Side-chain edits in a minibinder against a Gordonia immunity protein 63 domain-containing protein

The target sequence, from a Gordonia immunity protein 63 domain-containing protein, was: MTVVDGGLDESMKSRIVELGRRMGAIDEDLPELSHLRDDGVPSCWQKHGVWHLTVRERANIVSDRQTTSADEFLFFVAESIAERMSRRLHPPGTPDFRRVSWQAQFDILRTINPAWADTWLRQTRSQLVDAGVDDDVIALLPTG

The starting design, a three-helix minibinder of 64 residues, was: SDEEIEEKLKKLFKDKIEKYGGNPAIIDLYKIALKALNESKDKKETYKFYRDLLNAYIEYYFDN

The two are predicted to dock like this:
């Protein structure tokens, strides 16, 4: 999609760039801020007062997180950045990958906003339980 | 059967979530796929669609 109407305003773009800087992110850890991609990289956009963090693959929606709250949108973006950072720092195949990668995600978020880290952990644990993930794997999540 | 297809979807996503579990988009796709399967009149085709989409996303996003 070309961002013709409701492209991300410059204020929010600046906030996201600054958020990434505070988190220690590099450019590849950030979502796309200029247009809607369809290659798995998250894209930020807005329309009619609603912010979107959208993941598409081959023109199909994989994820579309929406909010009217700027602070909640920054949380969605921070989660995305932290996940990319943790995977870059602890790639799949790393010994104890699950534990160390999840701990990195939590630690990165906690440094920026402890409430965001707590929310991420609570939501992630709930989603893993709902998906039927083994208790042994869920136990690898950070304890706080 | 419809129950078997649902269990195949759940196992497919469970395995990927365990391997890539820090990625919220895979979890979001699971919710989308479950909803679509429950509402679908052709559950086998719906399963295949989301299996293929999940595998494509993983291949592109995680396999460089």
């Amino acid at each position: 999609m070309t961002v013709v109407d409701g492209g991300l305003d410059e204020s929010m773009k600046s906030r996201i760039v600054e958020l990434g800087r505070r988190m220690g992110a590099i450019d590849e850890d950030l979502p796309e801020l200029s247009h809607l991609r369809d290659d798995g990289v998250p894209s930020c956009w807005q329309k009619h007062g609603v912010w979107h963090l959208t993941v598409r693959e081959r023109a199909n929606i994989v994820s579309d997180r929406q909010t009217t709250s700027a602070d909640e949108f920054l949380f969605f973006v921070a989660e995305s950045i932290a996940e990319r950072m943790s995977r870059r720092l602890h790639p799949p195949g790393t010994p104890d990958f699950r534990r160390v990668s999840w701990q990195a995600q939590f630690d990165i978020l906690r440094t920026i906003n402890p409430a965001w880290a707590d929310t991420w952990l609570r939501q992630t644990r709930s989603q893993l339980v709902d998906a039927g993930v083994d208790d042994d794997v869920i136990a690898l999540l950070p304890t706080g | 059967s419809d129950e078997e297809i649902e269990e195949k979807l759940k196992k497919l996503f469970k395995d990927k979530i365990e391997k890539y579990g820090g990625n919220p988009a895979i979890i979001d796709l699971y919710k989308i796929a479950l909803k679509a399967l429950n509402e679908s009149k052709d559950k086998k085709e719906t399963y295949k669609f989301y299996r293929d989409l999940l595998n494509a996303y993983i291949e592109y996003y995680f396999d460089n």

The site spanned strands, helices and loops of the target. Binder helices 2 and 3 lay against the strand residues V55, E57, N60, V62 and S63, and helix 3 continued past the target's D39 and G40 loop to its helical residues E83, R84 and R87. On binder helix 1, K14 and E18 met a target loop containing G132, V133 and D134.

All structures and outcomes described here were computed, and none was measured. Each mutant was made from, and compared with, the best design up to that point, called the reference. Edits always refer to binder residues.

The first mutant combined G21Y and A56Y, and it ranked better than the starting design. In the loop after binder helix 1, G21 had only grazed target R98 and W102. Tyrosine rested against both, as well as F97 and S101, with a backbone hydrogen bond to W102. On helix 3, Y56 turned a marginal approach to target E57 and R58 into fuller contact and hydrogen-bonded to R58, while binder Y61 lost its hydrogen bond to target R87. Either ring could have helped by covering more surface. This mutant became the reference.

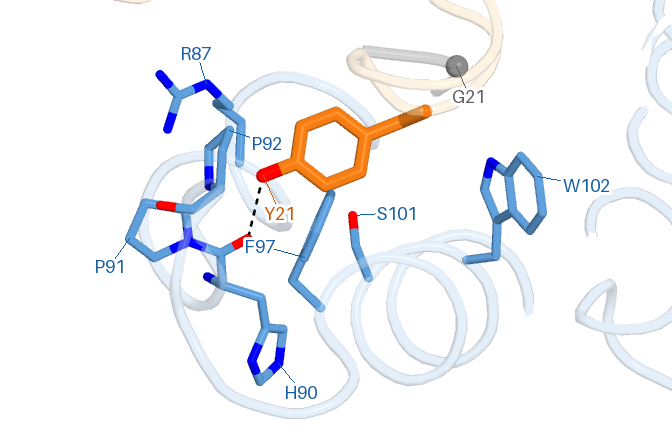
G21Y beside target R87, F97, S101 and W102, with the old side chain in gray, the new one in orange and target residues in blue. In every panel, a dashed line is a polar contact in that particular model; the discussion ignores those that don't recur across predictions.

Reversing one of those edits with Y56A left the ranking about the same. Alanine still touched target E57 and R58, although the hydrogen bond to R58 was gone. That bond therefore seemed dispensable, which pointed to Y21 as the likelier source of the earlier gain. The reference kept Y56.

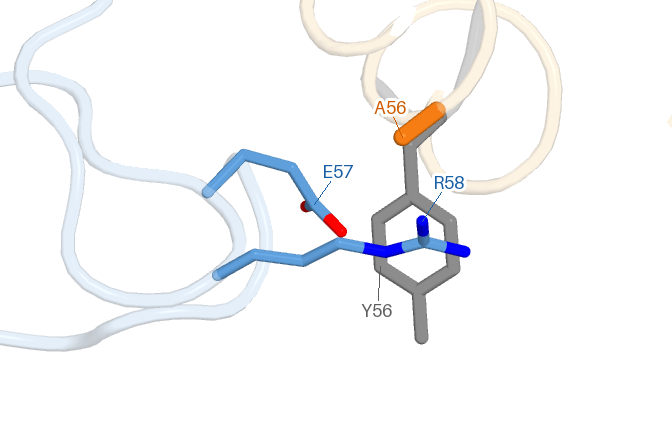
Y56A next to target E57 and R58.

The predicted effect of Y21R with F62Q was strongly negative. In the reference, Y21 lay on the target patch around F97 and W102, and F62, near the end of helix 3, leaned on target R87. The mutant could not be placed reliably on the target, so its contacts were unknown. Arginine may have been repelled by target R98, or glutamine may have been a poor substitute for a flat ring against R87. Neither edit was kept.

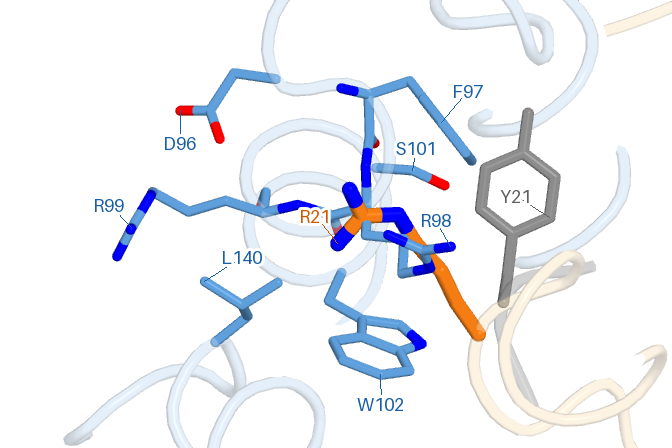
Y21R, overlaid on the reference pose, near target F97, R98, R99 and W102.

A mutant carrying Y57N and Y60W on helix 3 ranked far worse. Y57 had covered target G40, V55 and V62, a largely nonpolar surface suited to an aromatic ring, whereas Y60 had only skimmed D39 and E57. No dependable model of the new complex emerged. Shortening the well-engaged residue 57 was a plausible cause, but the bulk of tryptophan could also have contributed, and both edits were dropped.

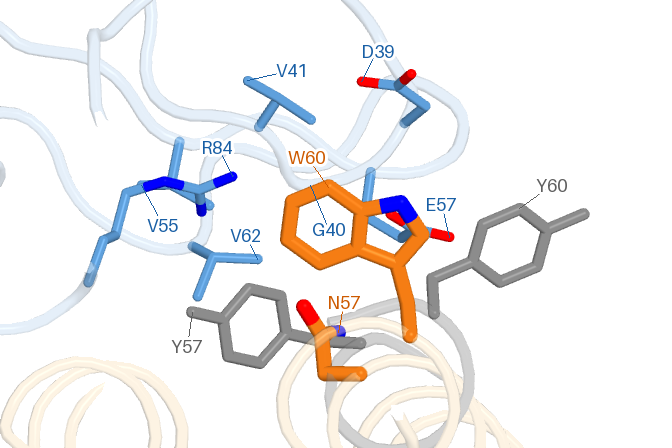
Y57N and Y60W among target D39, G40, V55, E57 and V62.

K19E made no appreciable difference to the ranking. Lysine and glutamate at this helix 1 position both lay at the very edge of contact with target F97 and R98, which probably explained why reversing the charge mattered so little. The reference was unchanged.

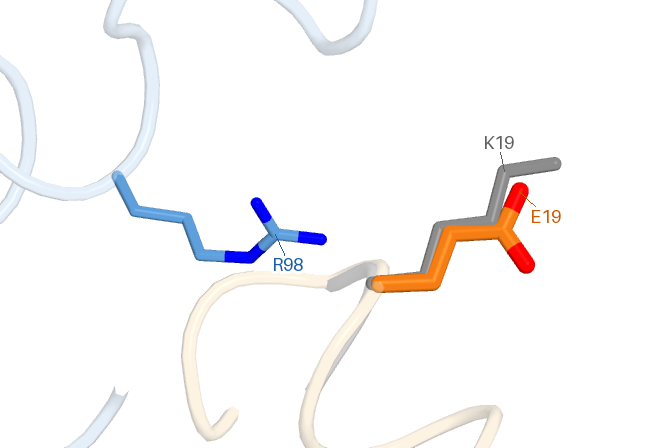
K19E with target R98.

One residue earlier, E18Y was predicted to weaken binding greatly. Glutamate had lain against target V133 and V137 and hydrogen-bonded to the backbone of D134, despite that residue's matching negative charge. Tyrosine kept the V137 contact and a backbone hydrogen bond to target R98, but leaned on R98 and left V133 and D134. Farther away, binder Y61 lost its hydrogen bond to target E83. New contacts from binder A25 and Y61 evidently did not compensate, suggesting that glutamate's hold on the loop mattered. E18 stayed.

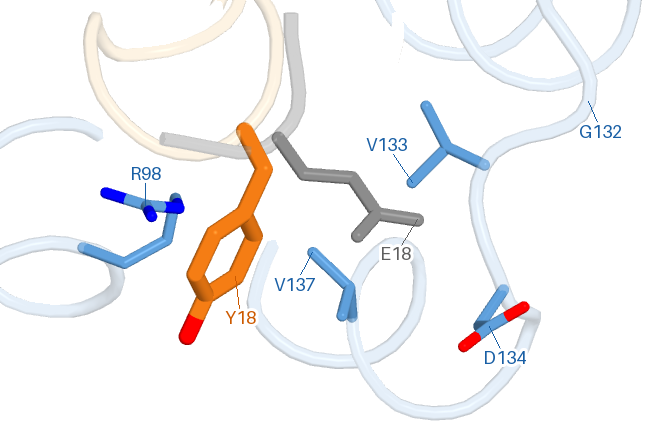
E18Y beside target R98, V133, D134 and V137.

The L53F mutant was far inferior by the score. Leucine on helix 3 had fitted against target strand residues E57, N60 and V62, and with phenylalanine the binder had no trustworthy placement. Both side chains are hydrophobic, so the difficulty was probably one of shape, with a rigid ring fitting poorly where a smaller, branched side chain had sat. Leucine was retained.

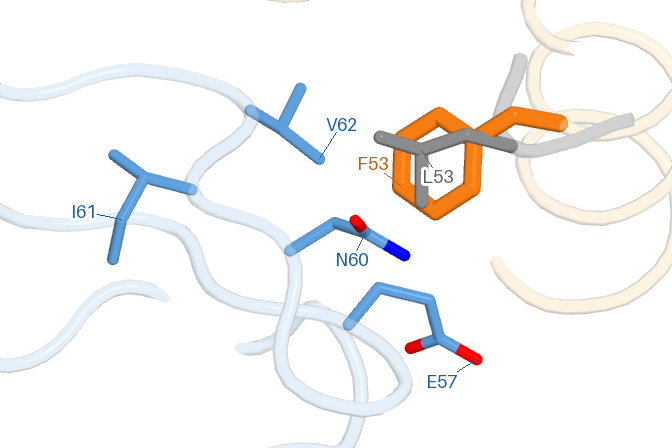
L53F facing target E57, N60, I61 and V62.

Y60D had a positive predicted effect. The tyrosine had made little contact with target D39 and E57, while aspartate sat against E57. This brought two negative charges together, which is ordinarily unfavorable, so the contacts did not explain the gain. The mutant became the reference, now carrying G21Y, A56Y and Y60D.

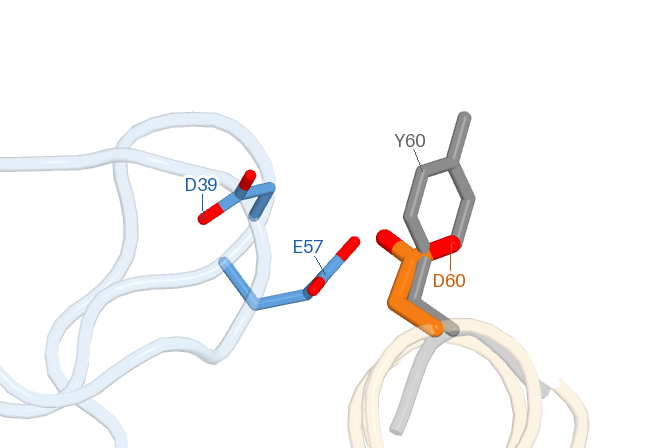
Y60D near target D39 and E57.

Together, E18K and K19A ranked worse. A lysine might have been expected to pair with target D134, but K18 settled against R98 and V137, giving up V133 and the hydrogen bond to the D134 backbone. Binder K14 also lost its salt bridge to D134, and binder L53 its contact with target V62. Position 19 remained peripheral, so E18K was the likelier cause, perhaps because lysine cannot accept a hydrogen bond as a carboxylate does. The pair was discarded.

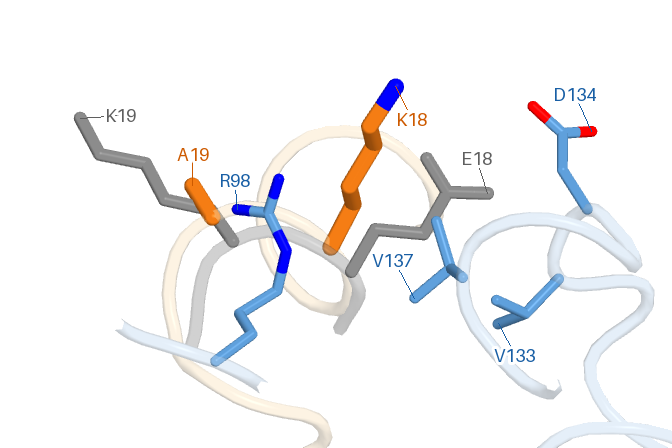
E18K and K19A with target R98, V133, D134 and V137.

Pairing K19F with D60K was predicted to leave binding essentially unchanged. Phenylalanine reached target F97, while lysine removed the like-charge pairing with E57 but scarcely met that residue or D39. Other contacts were traded, with binder Y21 exchanging target R87 for E83. The edits may have been individually neutral or may have offset each other, and they gave no sign that position 60 needed to complement the target's charge. The reference stood.

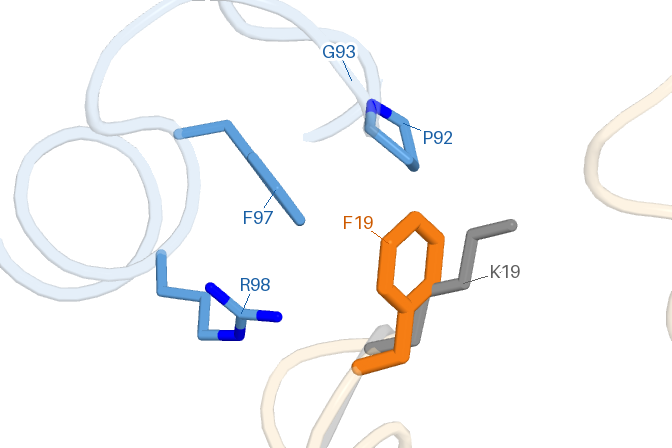
K19F near target P92, F97 and R98.

The combination of E18Y and D60H ranked far worse. Histidine touched target D39 and E57 and hydrogen-bonded to E57. Y18, however, again left target V133 and D134, and its neighbors followed: binder K14 and I17 lost V133, and K14 lost its salt bridge. Because E18Y alone had been so costly, it was probably enough to account for this result. Neither edit was carried forward.

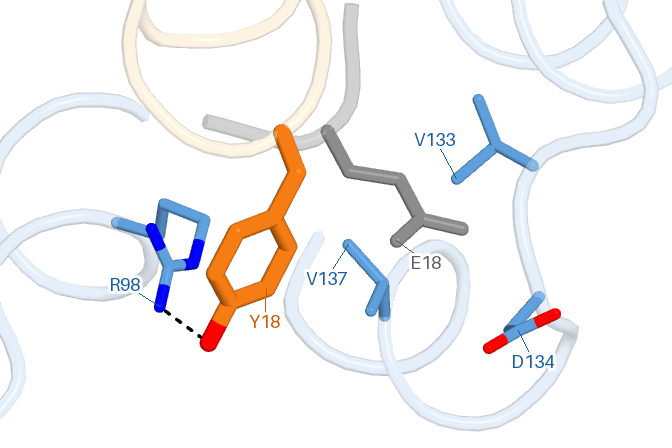
E18Y among target R98, V133, D134 and V137.

The mutant with K19E and Y21G was superior by the score. E19 stayed on the fringe of target F97 and R98. Glycine surrendered the ring's contacts with target R87, F97, R98, S101 and W102, yet preserved the backbone hydrogen bond to W102. Around it, binder I17 moved from target V133 to A131, binder Y20 met R87, and binder N23 met E83, while the K14 salt bridge and the E18 backbone bond to R98 disappeared.

A more flexible loop may have let these neighbors settle differently. Still, K19E had been neutral alone and Y21 had earlier seemed useful, so the effects appeared to depend on the surrounding sequence, and neither edit could take sole credit. The new reference carried K19E, A56Y and Y60D.

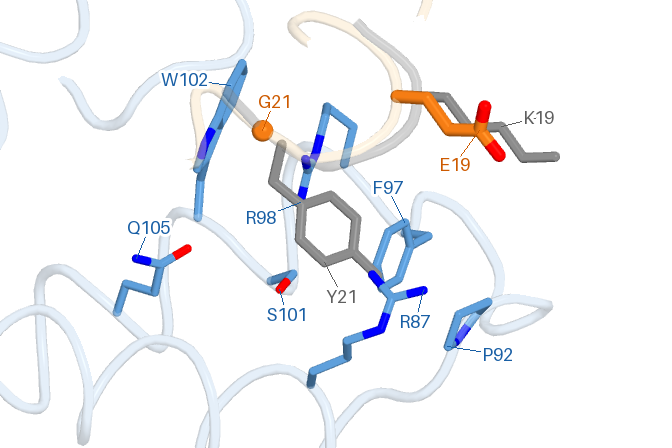
K19E and Y21G beside target R87, F97, R98 and W102.

P24Q with L53Y was predicted to weaken binding. On helix 2, proline had only brushed target S63, R65 and E83, whereas glutamine made a backbone hydrogen bond to E83 and another hydrogen bond to Q127. Y53 kept leucine's partners and added a bond to the target E57 backbone. More hydrogen bonds thus did not ensure a better rank. A ring at 53 may again have fitted poorly, or removing proline may have loosened the start of helix 2. Both edits were set aside.

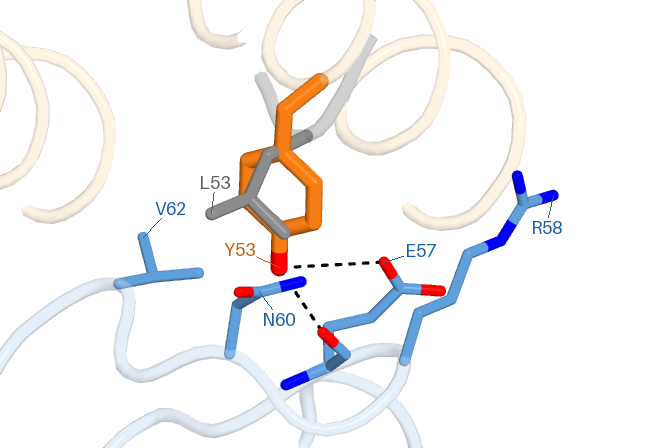
L53Y against target E57, R58, N60 and V62.

On its own, Y57N had a large negative predicted effect. Tyrosine had covered target G40 and V55, and the shorter, polar asparagine touched E57 and V62 instead. Binder L29 lost its backbone hydrogen bond with V62 and binder Y61 lost target R84, although the K14 salt bridge returned. The ring apparently helped to seat this whole face of the binder, and its loss could also have explained the earlier result with Y60W. Y57 was kept.

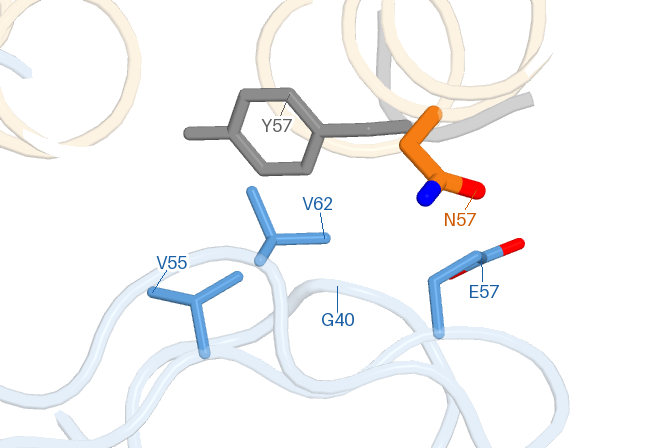
Y57N with target G40, V55, E57 and V62.

L29H ranked level with the reference. On helix 2, leucine had touched target V62 and shared a backbone-to-backbone hydrogen bond with it. Histidine also touched V62 and bonded to its backbone, which may have been why the change was tolerated. Added contacts nearby, including a hydrogen bond from binder D28 to the target D64 backbone, brought no clear benefit, and the edit was not adopted.

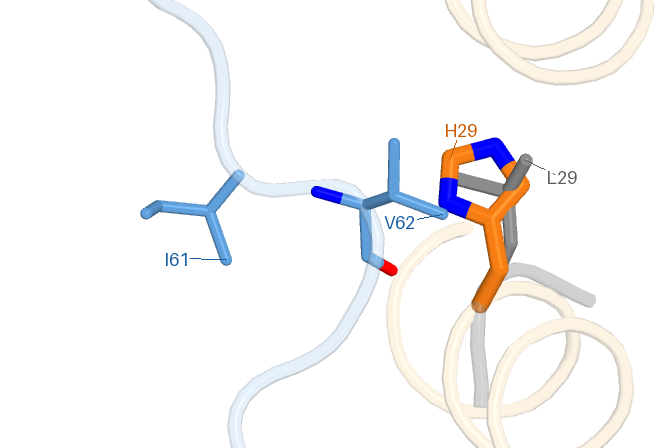
L29H alongside target I61 and V62.

The predicted effect of F62W was neutral. Like phenylalanine, tryptophan lay against target E83 and R87. It added a backbone hydrogen bond to R87, and binder D63 formed a salt bridge with the same arginine. The smaller ring seemed sufficient for this surface, and F62 remained.

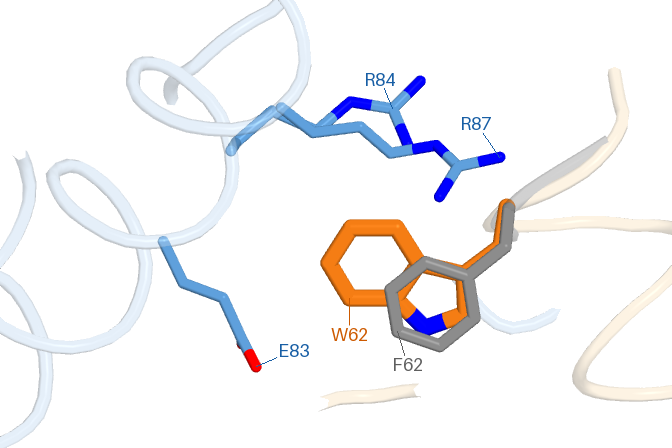
F62W near target E83, R84 and R87.

E19D was neither superior nor inferior by the score. The shorter side chain kept its charge and a faint contact with target R98 while losing an equally faint one with F97, as suited a position at the margin of the interface. The reference retained E19.

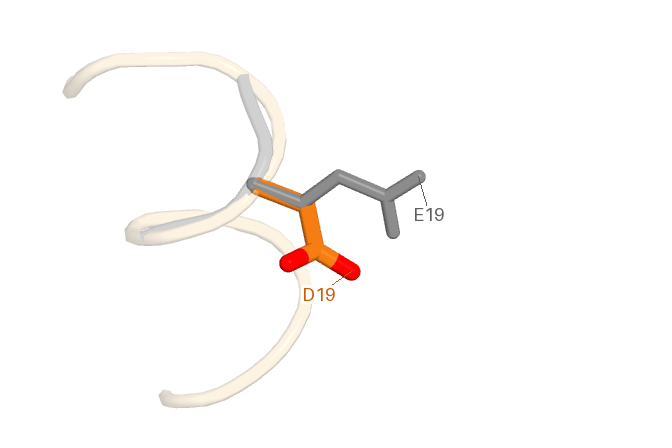
E19D, with no target residue close enough to be drawn.

The best design overall therefore differed from the start by K19E, A56Y and Y60D. It ranked far better than the starting design, and its interface was predicted with confidence.

Its sequence was: SDEEIEEKLKKLFKDKIEEYGGNPAIIDLYKIALKALNESKDKKETYKFYRDLLNYYIEDYFDN

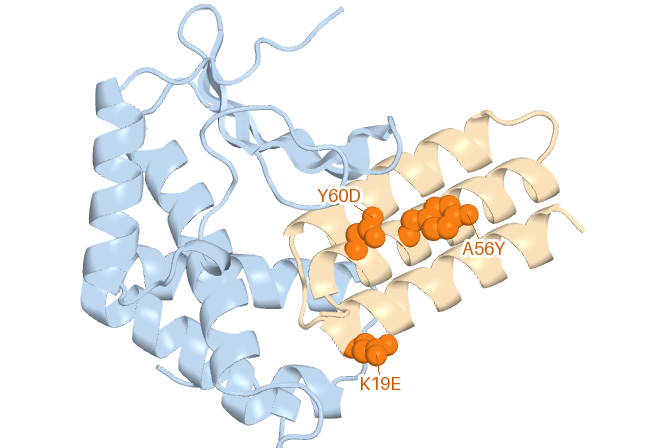
The final complex, with the target in pale blue, the binder in pale orange and the side chains changed by K19E, A56Y and Y60D as orange spheres.

Against this target, the predictions most clearly favored three binder residues: glutamate at 18 against the target's V133 and D134 loop, leucine at 53 against its E57, N60 and V62 strand surface, and tyrosine at 57 over its G40 and V55. The modelled interface also drew on binder D28 and L29 for hydrogen bonds to target S63 and V62, and on aromatic residues at 61 and 62 along the target helix bearing E83, R84 and R87. Aspartate was preferred to tyrosine at 60, for no evident contact reason, and either glycine or tyrosine could serve at 21, depending on context. Positions 19, 29 and 56 tolerated change, as did 62 when it stayed aromatic. The predictions argued against tyrosine and probably lysine at 18, an aromatic ring at 53, a short polar residue such as asparagine at 57, and arginine at 21 combined with glutamine at 62.